# Mutational analysis of a minibinder against an archaeal DUF1699 protein

The target is a DUF1699 domain-containing protein from Archaea.

Target sequence: METNELDDVVVLRSSQKDVLIEEIHQKLNEKTKKVHFSIRPTINILASILTAAPNVEKITCPPSLYERTPQKIKDALEKIGVKFEALLLTPGRPRSHPNWKIQKVYELGKKGYSAKEISEQLNIPLTTVYYYLKKKG

Starting minibinder sequence: DNEEEEEMIMAILKRLYRWLRSQIEKLIKKREKNDDDDEDDDEDDILLMLIEMFYPVVRLIRRVRAQQ

A model of the two together, with the target as the first chain:
Amino acid sequence: METNELDDVVVLRSSQKDVLIEEIHQKLNEKTKKVHFSIRPTINILASILTAAPNVEKITCPPSLYERTPQKIKDALEKIGVKFEALLLTPGRPRSHPNWKIQKVYELGKKGYSAKEISEQLNIPLTTVYYYLKKKG
Amino acid sequence: DNEEEEEMIMAILKRLYRWLRSQIEKLIKKREKNDDDDEDDDEDDILLMLIEMFYPVVRLIRRVRAQQ
């Protein structure tokens, strides 16, 4: 769903304004092209993003927050040539493990290995292995 | 000489860029001290105006660099 849009997107995860502004200053720079954030957009937050990442081309937020963004903000972003779009980032799998390990869980499960064997072979907690195998389905 | 003229233009744009960024940052900090509910539309309009001035300058700087 959000696959290709995440390749070079800086995702701002903070849900508190003060922490988010600090995260903006830490993570954004002149090379940042795409930004995603998950709190209600305010002009202060958008201005902080735009000054920290002066070359930004696209800003996204969840659809519900996009709908609640004042039209004057949307119009201003369009006028300056910065795309503002709704993007639903589904919660991903726990990121404690690389994608290749997750694929191995599925492959070993198909081959008939038990969750305990998979857990030991890949050094992944047993509960996490159950989670991935249950989700596949 | 086109190269000297372009260097002067770039210097002016960079000064304008820094000035605009500074004004935006000052206004953000002022609004943080007063902000509990985003109520002041006049300050919103000023900040939007600064942003609308800021980005054309950024894009001109980028375009001039791309020509060289």

Nothing here is measured in a laboratory: structures and effects alike are computed predictions.

(1) Following I28V, L48Q, R59V and R62L, predicted binding is greatly reduced relative to the starting design, which is the template until a mutant improves on it. In the template, binder I28 in helix 1 rests on target N44, A47 and S48. In helix 2, binder L48 lies against target I43 and K72, while R59 and R62 hydrogen-bond to the target's I80–G81 backbone and N55, respectively. The mutant cannot be placed reliably on the target. Weaker nonpolar packing and lost hydrogen bonds are plausible causes, but their shares cannot be separated.

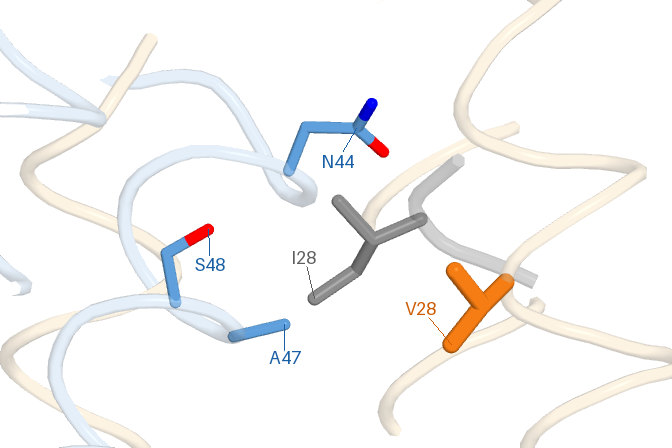
I28V overlaid on the template's pose near target N44, A47 and S48, with the old side chain gray, the new one orange and target residues blue. Each close-up shows one of several predicted models, with close polar atoms joined by dashes; only those that persist from model to model count as bonds in the text.

(2) D36E is evaluated for its effect on binding, and the prediction is neutral. Neither acid at this binder loop position makes a lasting contact with the target. A few contacts lapse elsewhere, including that of binder E52 with target I80, at no evident cost. The template is kept.

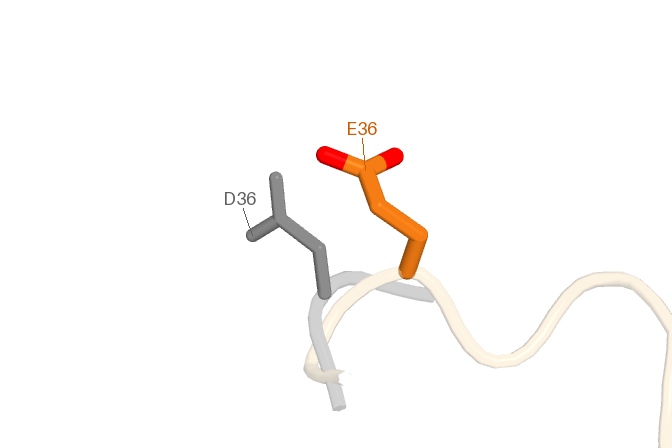
D36E, with no target residue close enough to be drawn.

(3) With Y17M and L47H, the predicted affinity for the target falls sharply. Binder Y17 only grazes target P54, whereas L47 sits on the nonpolar side chains of target I43 and A47. A polar imidazole probably suits that patch poorly, although the mutant gives no dependable model of the complex and Y17M may contribute.

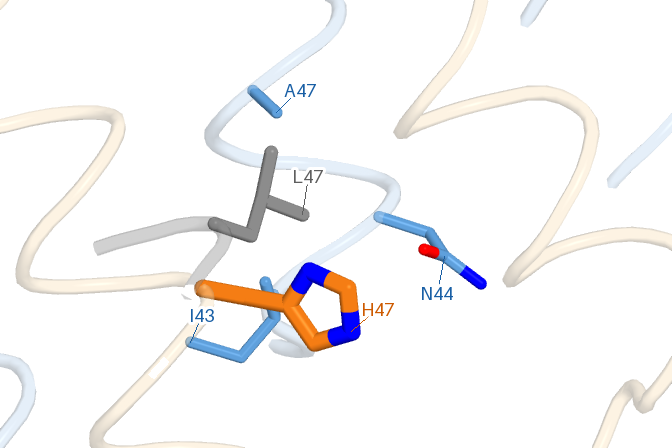
L47H beside target I43, N44 and A47.

(4) In summary, R31L, D38N, E52P and R59Y are a large predicted setback, leaving the binding mode uncertain. In the template, binder R31 hydrogen-bonds to target N44, E52 forms a salt bridge with target K79, and R59 bonds to the target backbone; D38, in the loop, has no regular partner. Proline removes the charge at position 52 and may also distort helix 2, since it lacks a backbone amide hydrogen.

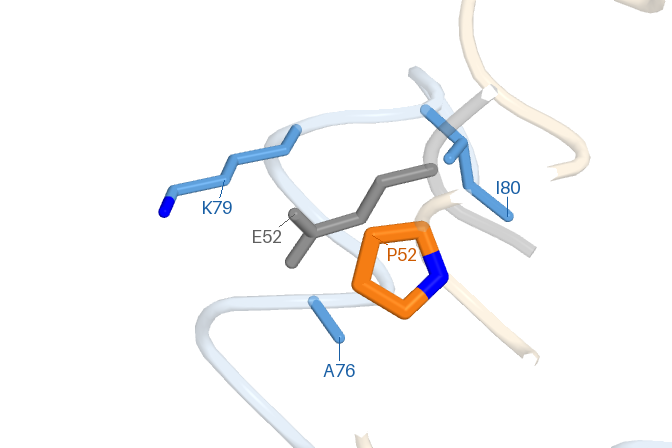
E52P beside target A76, K79 and I80.

(5) Following E25R and Y55M, predicted binding is enhanced, and this mutant becomes the template. Binder position 25 only brushes target T51, before and after. Binder Y55 hydrogen-bonds to the backbone of target L50, A53 and P54 and lies against L50, P54, I80 and V82; M55 keeps only the packing with L50 and I80. A flexible nonpolar chain may fit there more easily than a rigid ring. The contacts alone do not explain the gain, however, and neither mutation is tested separately.

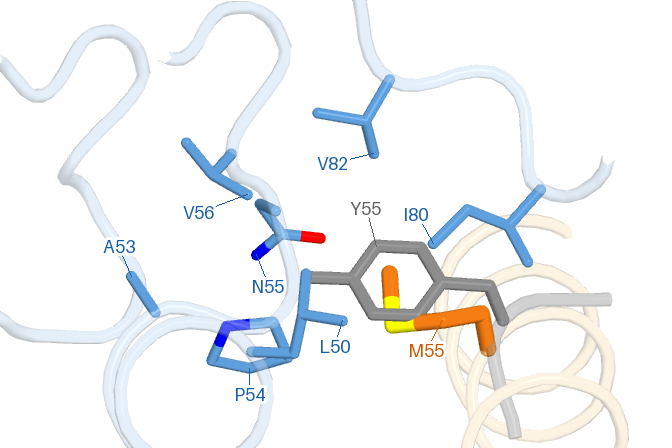
Y55M among target residues including L50, P54, I80 and V82.

(6) R25N, I28Q, E32I and E52A are evaluated together, and the prediction is strongly unfavorable. No trustworthy complex emerges, so the explanation rests on the template. Glutamine puts a polar amide where binder I28 covers target A47 and S48, and alanine cannot maintain the salt bridge from binder E52 to target K79. These changes may outweigh any relief from removing the charge of binder E32 near target D18.

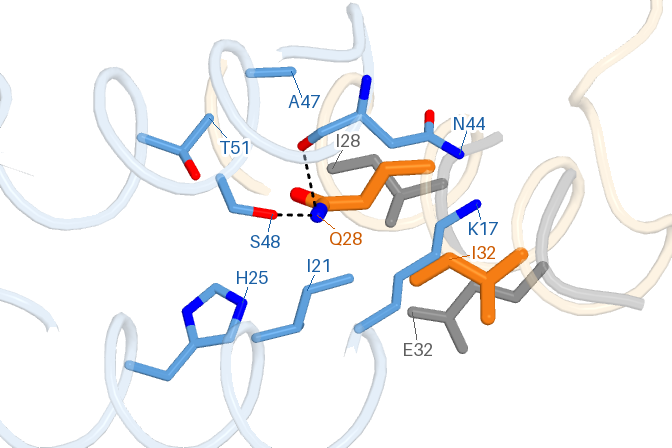
I28Q and E32I near target residues including I21, N44, A47 and S48.

(7) With D44E, the predicted affinity rises, and the mutation joins the template. Binder D44, in helix 2, hardly reaches target I43 and K72, whereas E44 settles against I43. The gain belongs to this one mutation. Its extra methylene presumably improves the reach to I43 while keeping a negative charge near the target lysine.

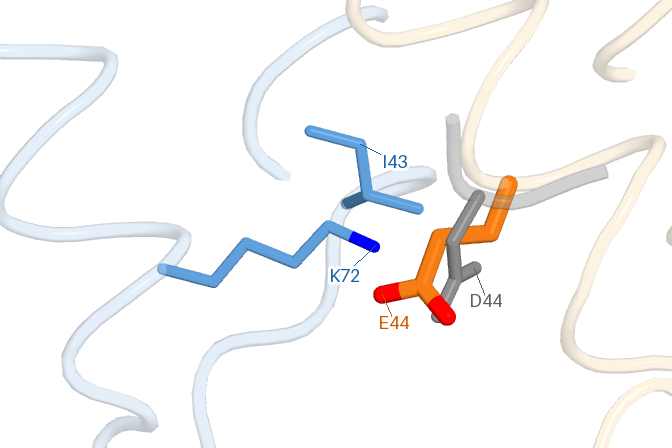
D44E beside target I43 and K72.

(8) Taken together, E32K, L47M, R59Y and R62Q amount to a major setback in predicted binding. In the template, binder E32 touches target I21, L47 fits against target I43, N44 and A47, and R59 hydrogen-bonds to the backbone of target I80. Losing the branched shape of leucine or the reach of R59 could matter, but the mutant's position is too uncertain to identify a cause.

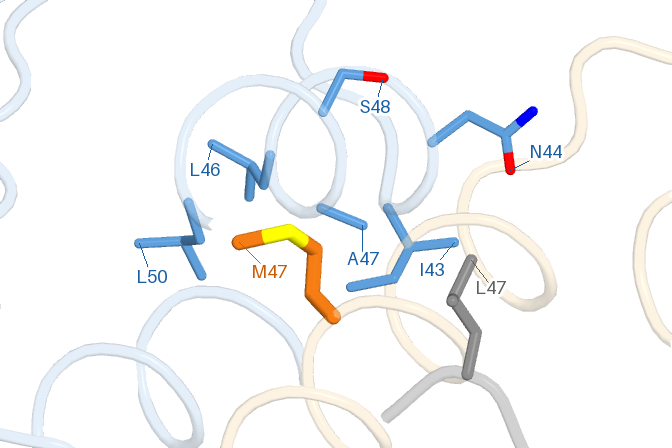
L47M overlaid on the template's pose, near target residues including I43, N44 and A47.

(9) Following D35G, D45N, L48I and F54M, modelled binding is enhanced, and all four mutations pass into the template. Binder N45 hydrogen-bonds to target K72 in place of the aspartate's salt bridge, and I48 preserves the leucine's contacts with target I43 and K72. Binder M54 lies on target L50 and T51, where F54 meets T51 and P54. Loop position 35 stays free of lasting contacts. A better fit around target L50 or a more flexible loop may help, but no mutation can be credited individually.

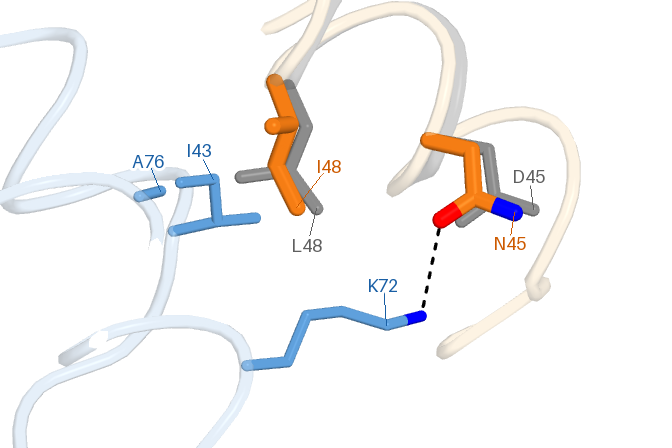
L48I and D45N beside target I43, K72 and A76.

(10) Q23R is assessed for its effect on binding, and the computed result is neutral. Neither glutamine nor arginine at this helix 1 position engages the target consistently, which probably explains why the added charge matters little. The mutation is not retained.

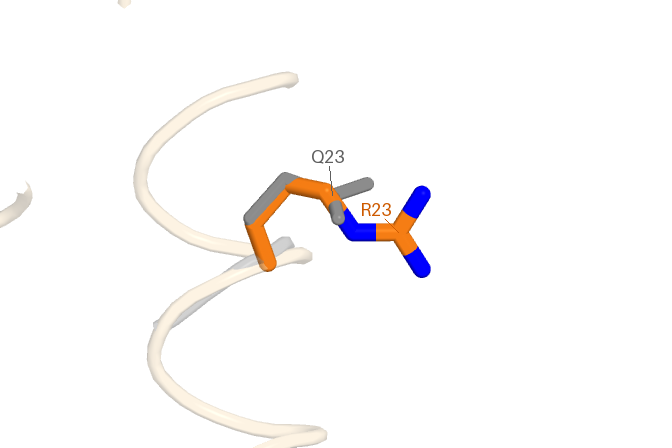
Q23R, with no target residue within drawing distance.

(11) With I51G, the expected affinity falls steeply, and no reliable complex is obtained. Binder I51, in helix 2, covers target I43, A47 and L50, a wholly nonpolar cluster. Glycine offers no side chain to this surface and also tends to destabilize helices. Either effect could account for the loss, and the single mutation shows that the prediction depends heavily on this position.

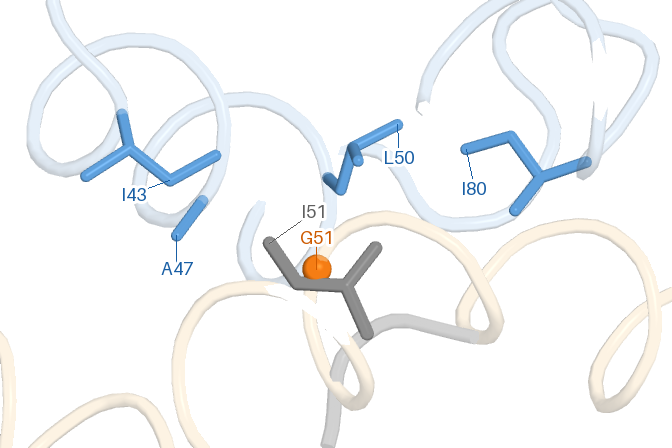
I51G overlaid on the template's pose beside target I43, A47, L50 and I80.

(12) In summary, R31L, E44Y, N45T and E52K are a severe predicted setback. The template pairs binder R31 with target N44, binder E44 and N45 with target K72, and binder E52 with target K79. The mutant, whose placement is unresolved, lacks both of these acids and has a lysine at the position facing K79. Lost charge complementarity is a likely contributor.

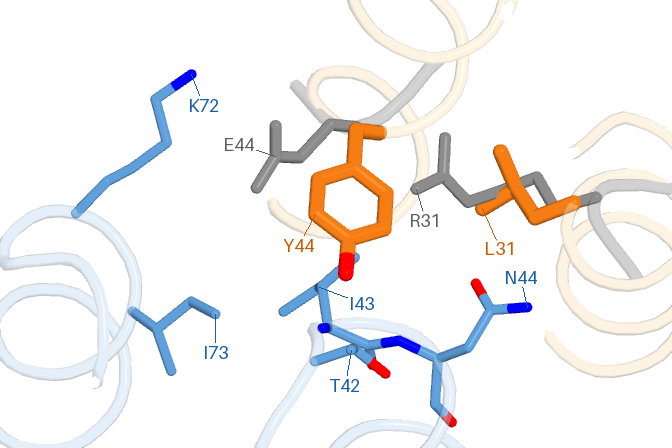
E44Y and R31L near target residues including I43, N44 and K72.

(13) Following K26A and D36E, predicted binding is essentially unaltered, and the template stands. Binder position 26 has no stable target contact in either form. In the present template, binder D36 forms a salt bridge with target K17. E36 keeps it, adds packing against target K17 and N44, and hydrogen-bonds to T42. The cost of ordering a longer side chain on a loop may offset these additions.

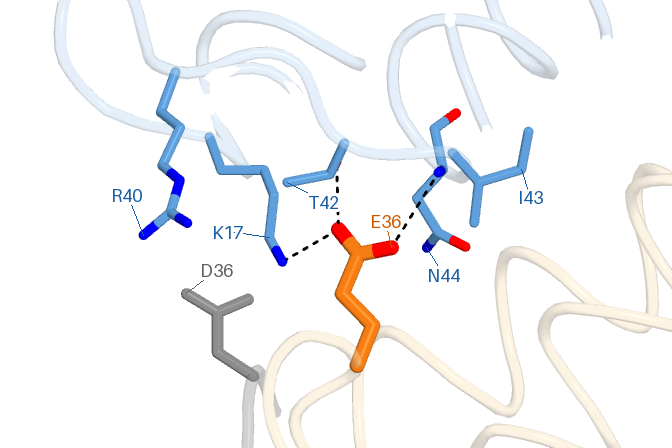
D36E near target K17, R40, T42, I43 and N44.

(14) K14R and D36E are evaluated as a pair, and the prediction is neutral, so neither is adopted. Binder position 14 remains without a steady partner. Binder E36 again pairs with target K17, this time hydrogen-bonding to target N44. The shifting hydrogen bond suggests that the glutamate has no strongly preferred arrangement.

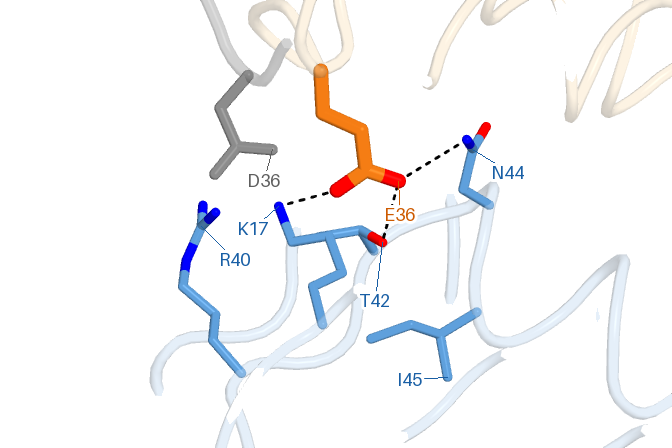
D36E near target K17, R40, T42, N44 and I45.

(15) With R62Q, the predicted affinity stays about where it is. Binder R62 lies against target N55 and hydrogen-bonds to it, but also sits near the like charge of target K33. Glutamine removes that repulsion while scarcely reaching N55. The two effects may cancel, or both may be small. The template keeps arginine.

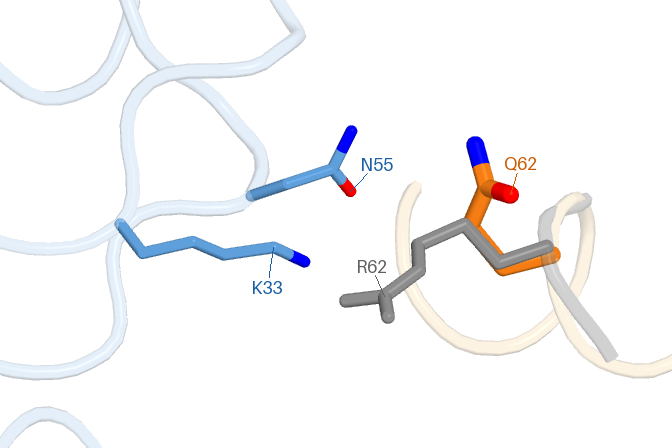
R62Q beside target K33 and N55.

(16) The predicted outcome for I28Y, R31Q, D36I and E52I is a large setback, with no well-defined binding mode. The isoleucines cannot form the salt bridges that binder D36 and E52 make with target K17 and K79. Tyrosine may be too bulky where binder I28 meets target A47 and S48, and glutamine may not reproduce the bond from binder R31 to target N44. Any of these could dominate.

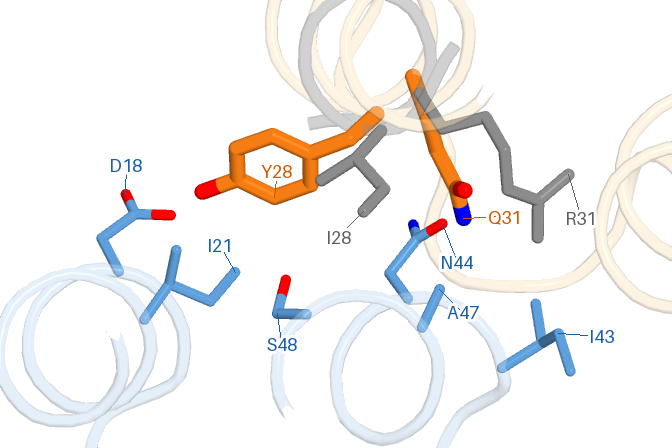
I28Y and R31Q near target residues including N44, A47 and S48.

(17) Following R31Y and E44D, predicted binding is reduced, and the template is unchanged. Binder Y31 still leans on target N44 but loses the arginine's hydrogen bond. The backbone hydrogen bond between binder I28 and target N44 also disappears, as does the bond from binder N45 to target K72. Binder D44 retains the contact with target I43 and the salt bridge to K72. The lost hydrogen bonds may explain the decline, though E44D reverses the favorable mutation of mutant 7 and may share responsibility.

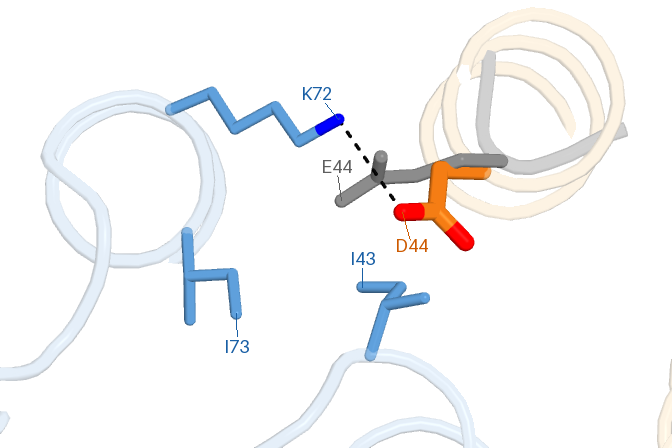
E44D beside target I43, K72 and I73.

The best design overall is mutant 9, which carries E25R, D35G, D44E, D45N, L48I, F54M and Y55M. It is predicted to bind far better than the starting design, and its interface is modelled with confidence.

Final sequence: DNEEEEEMIMAILKRLYRWLRSQIRKLIKKREKNGDDDEDDDEENILIMLIEMMMPVVRLIRRVRAQQ

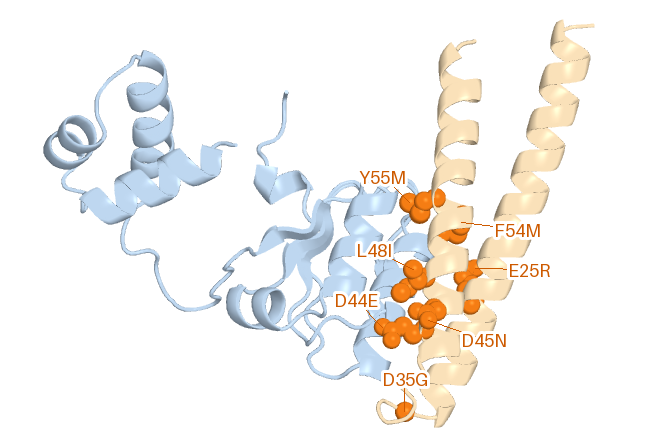
The final complex, with the target pale blue, the binder pale orange and side chains that differ from the start as orange spheres.

The predictions favor a binder that covers target I43, A47, L50, T51 and I80 with nonpolar side chains. Helix 2 supplies L47, I48, I51, M54 and M55, supported by I24 and I28 from helix 1. The evidence is most direct for I51. The methionines at 54 and 55 each replace an aromatic ring in an improved mutant, though always alongside other mutations.

Around this core, the models favor polar partners matched to the target. At binder position 44, near target I43 and K72, glutamate is preferred to aspartate. The best design also pairs binder N45 with target K72, E52 with target K79, R31 with target N44, and R59 with the backbone of target I80; support for these comes only from combined mutations. The substitutions K14R, Q23R, K26A, D36E and R62Q make little predicted difference, even when they add contacts.

The predictions argue most clearly against glycine at binder position 51. With less certainty, they also disfavor polar side chains at 28, 47 and 48, a bulky ring at 28, loss of arginine at 31 or 59, and replacement of the acid at 52.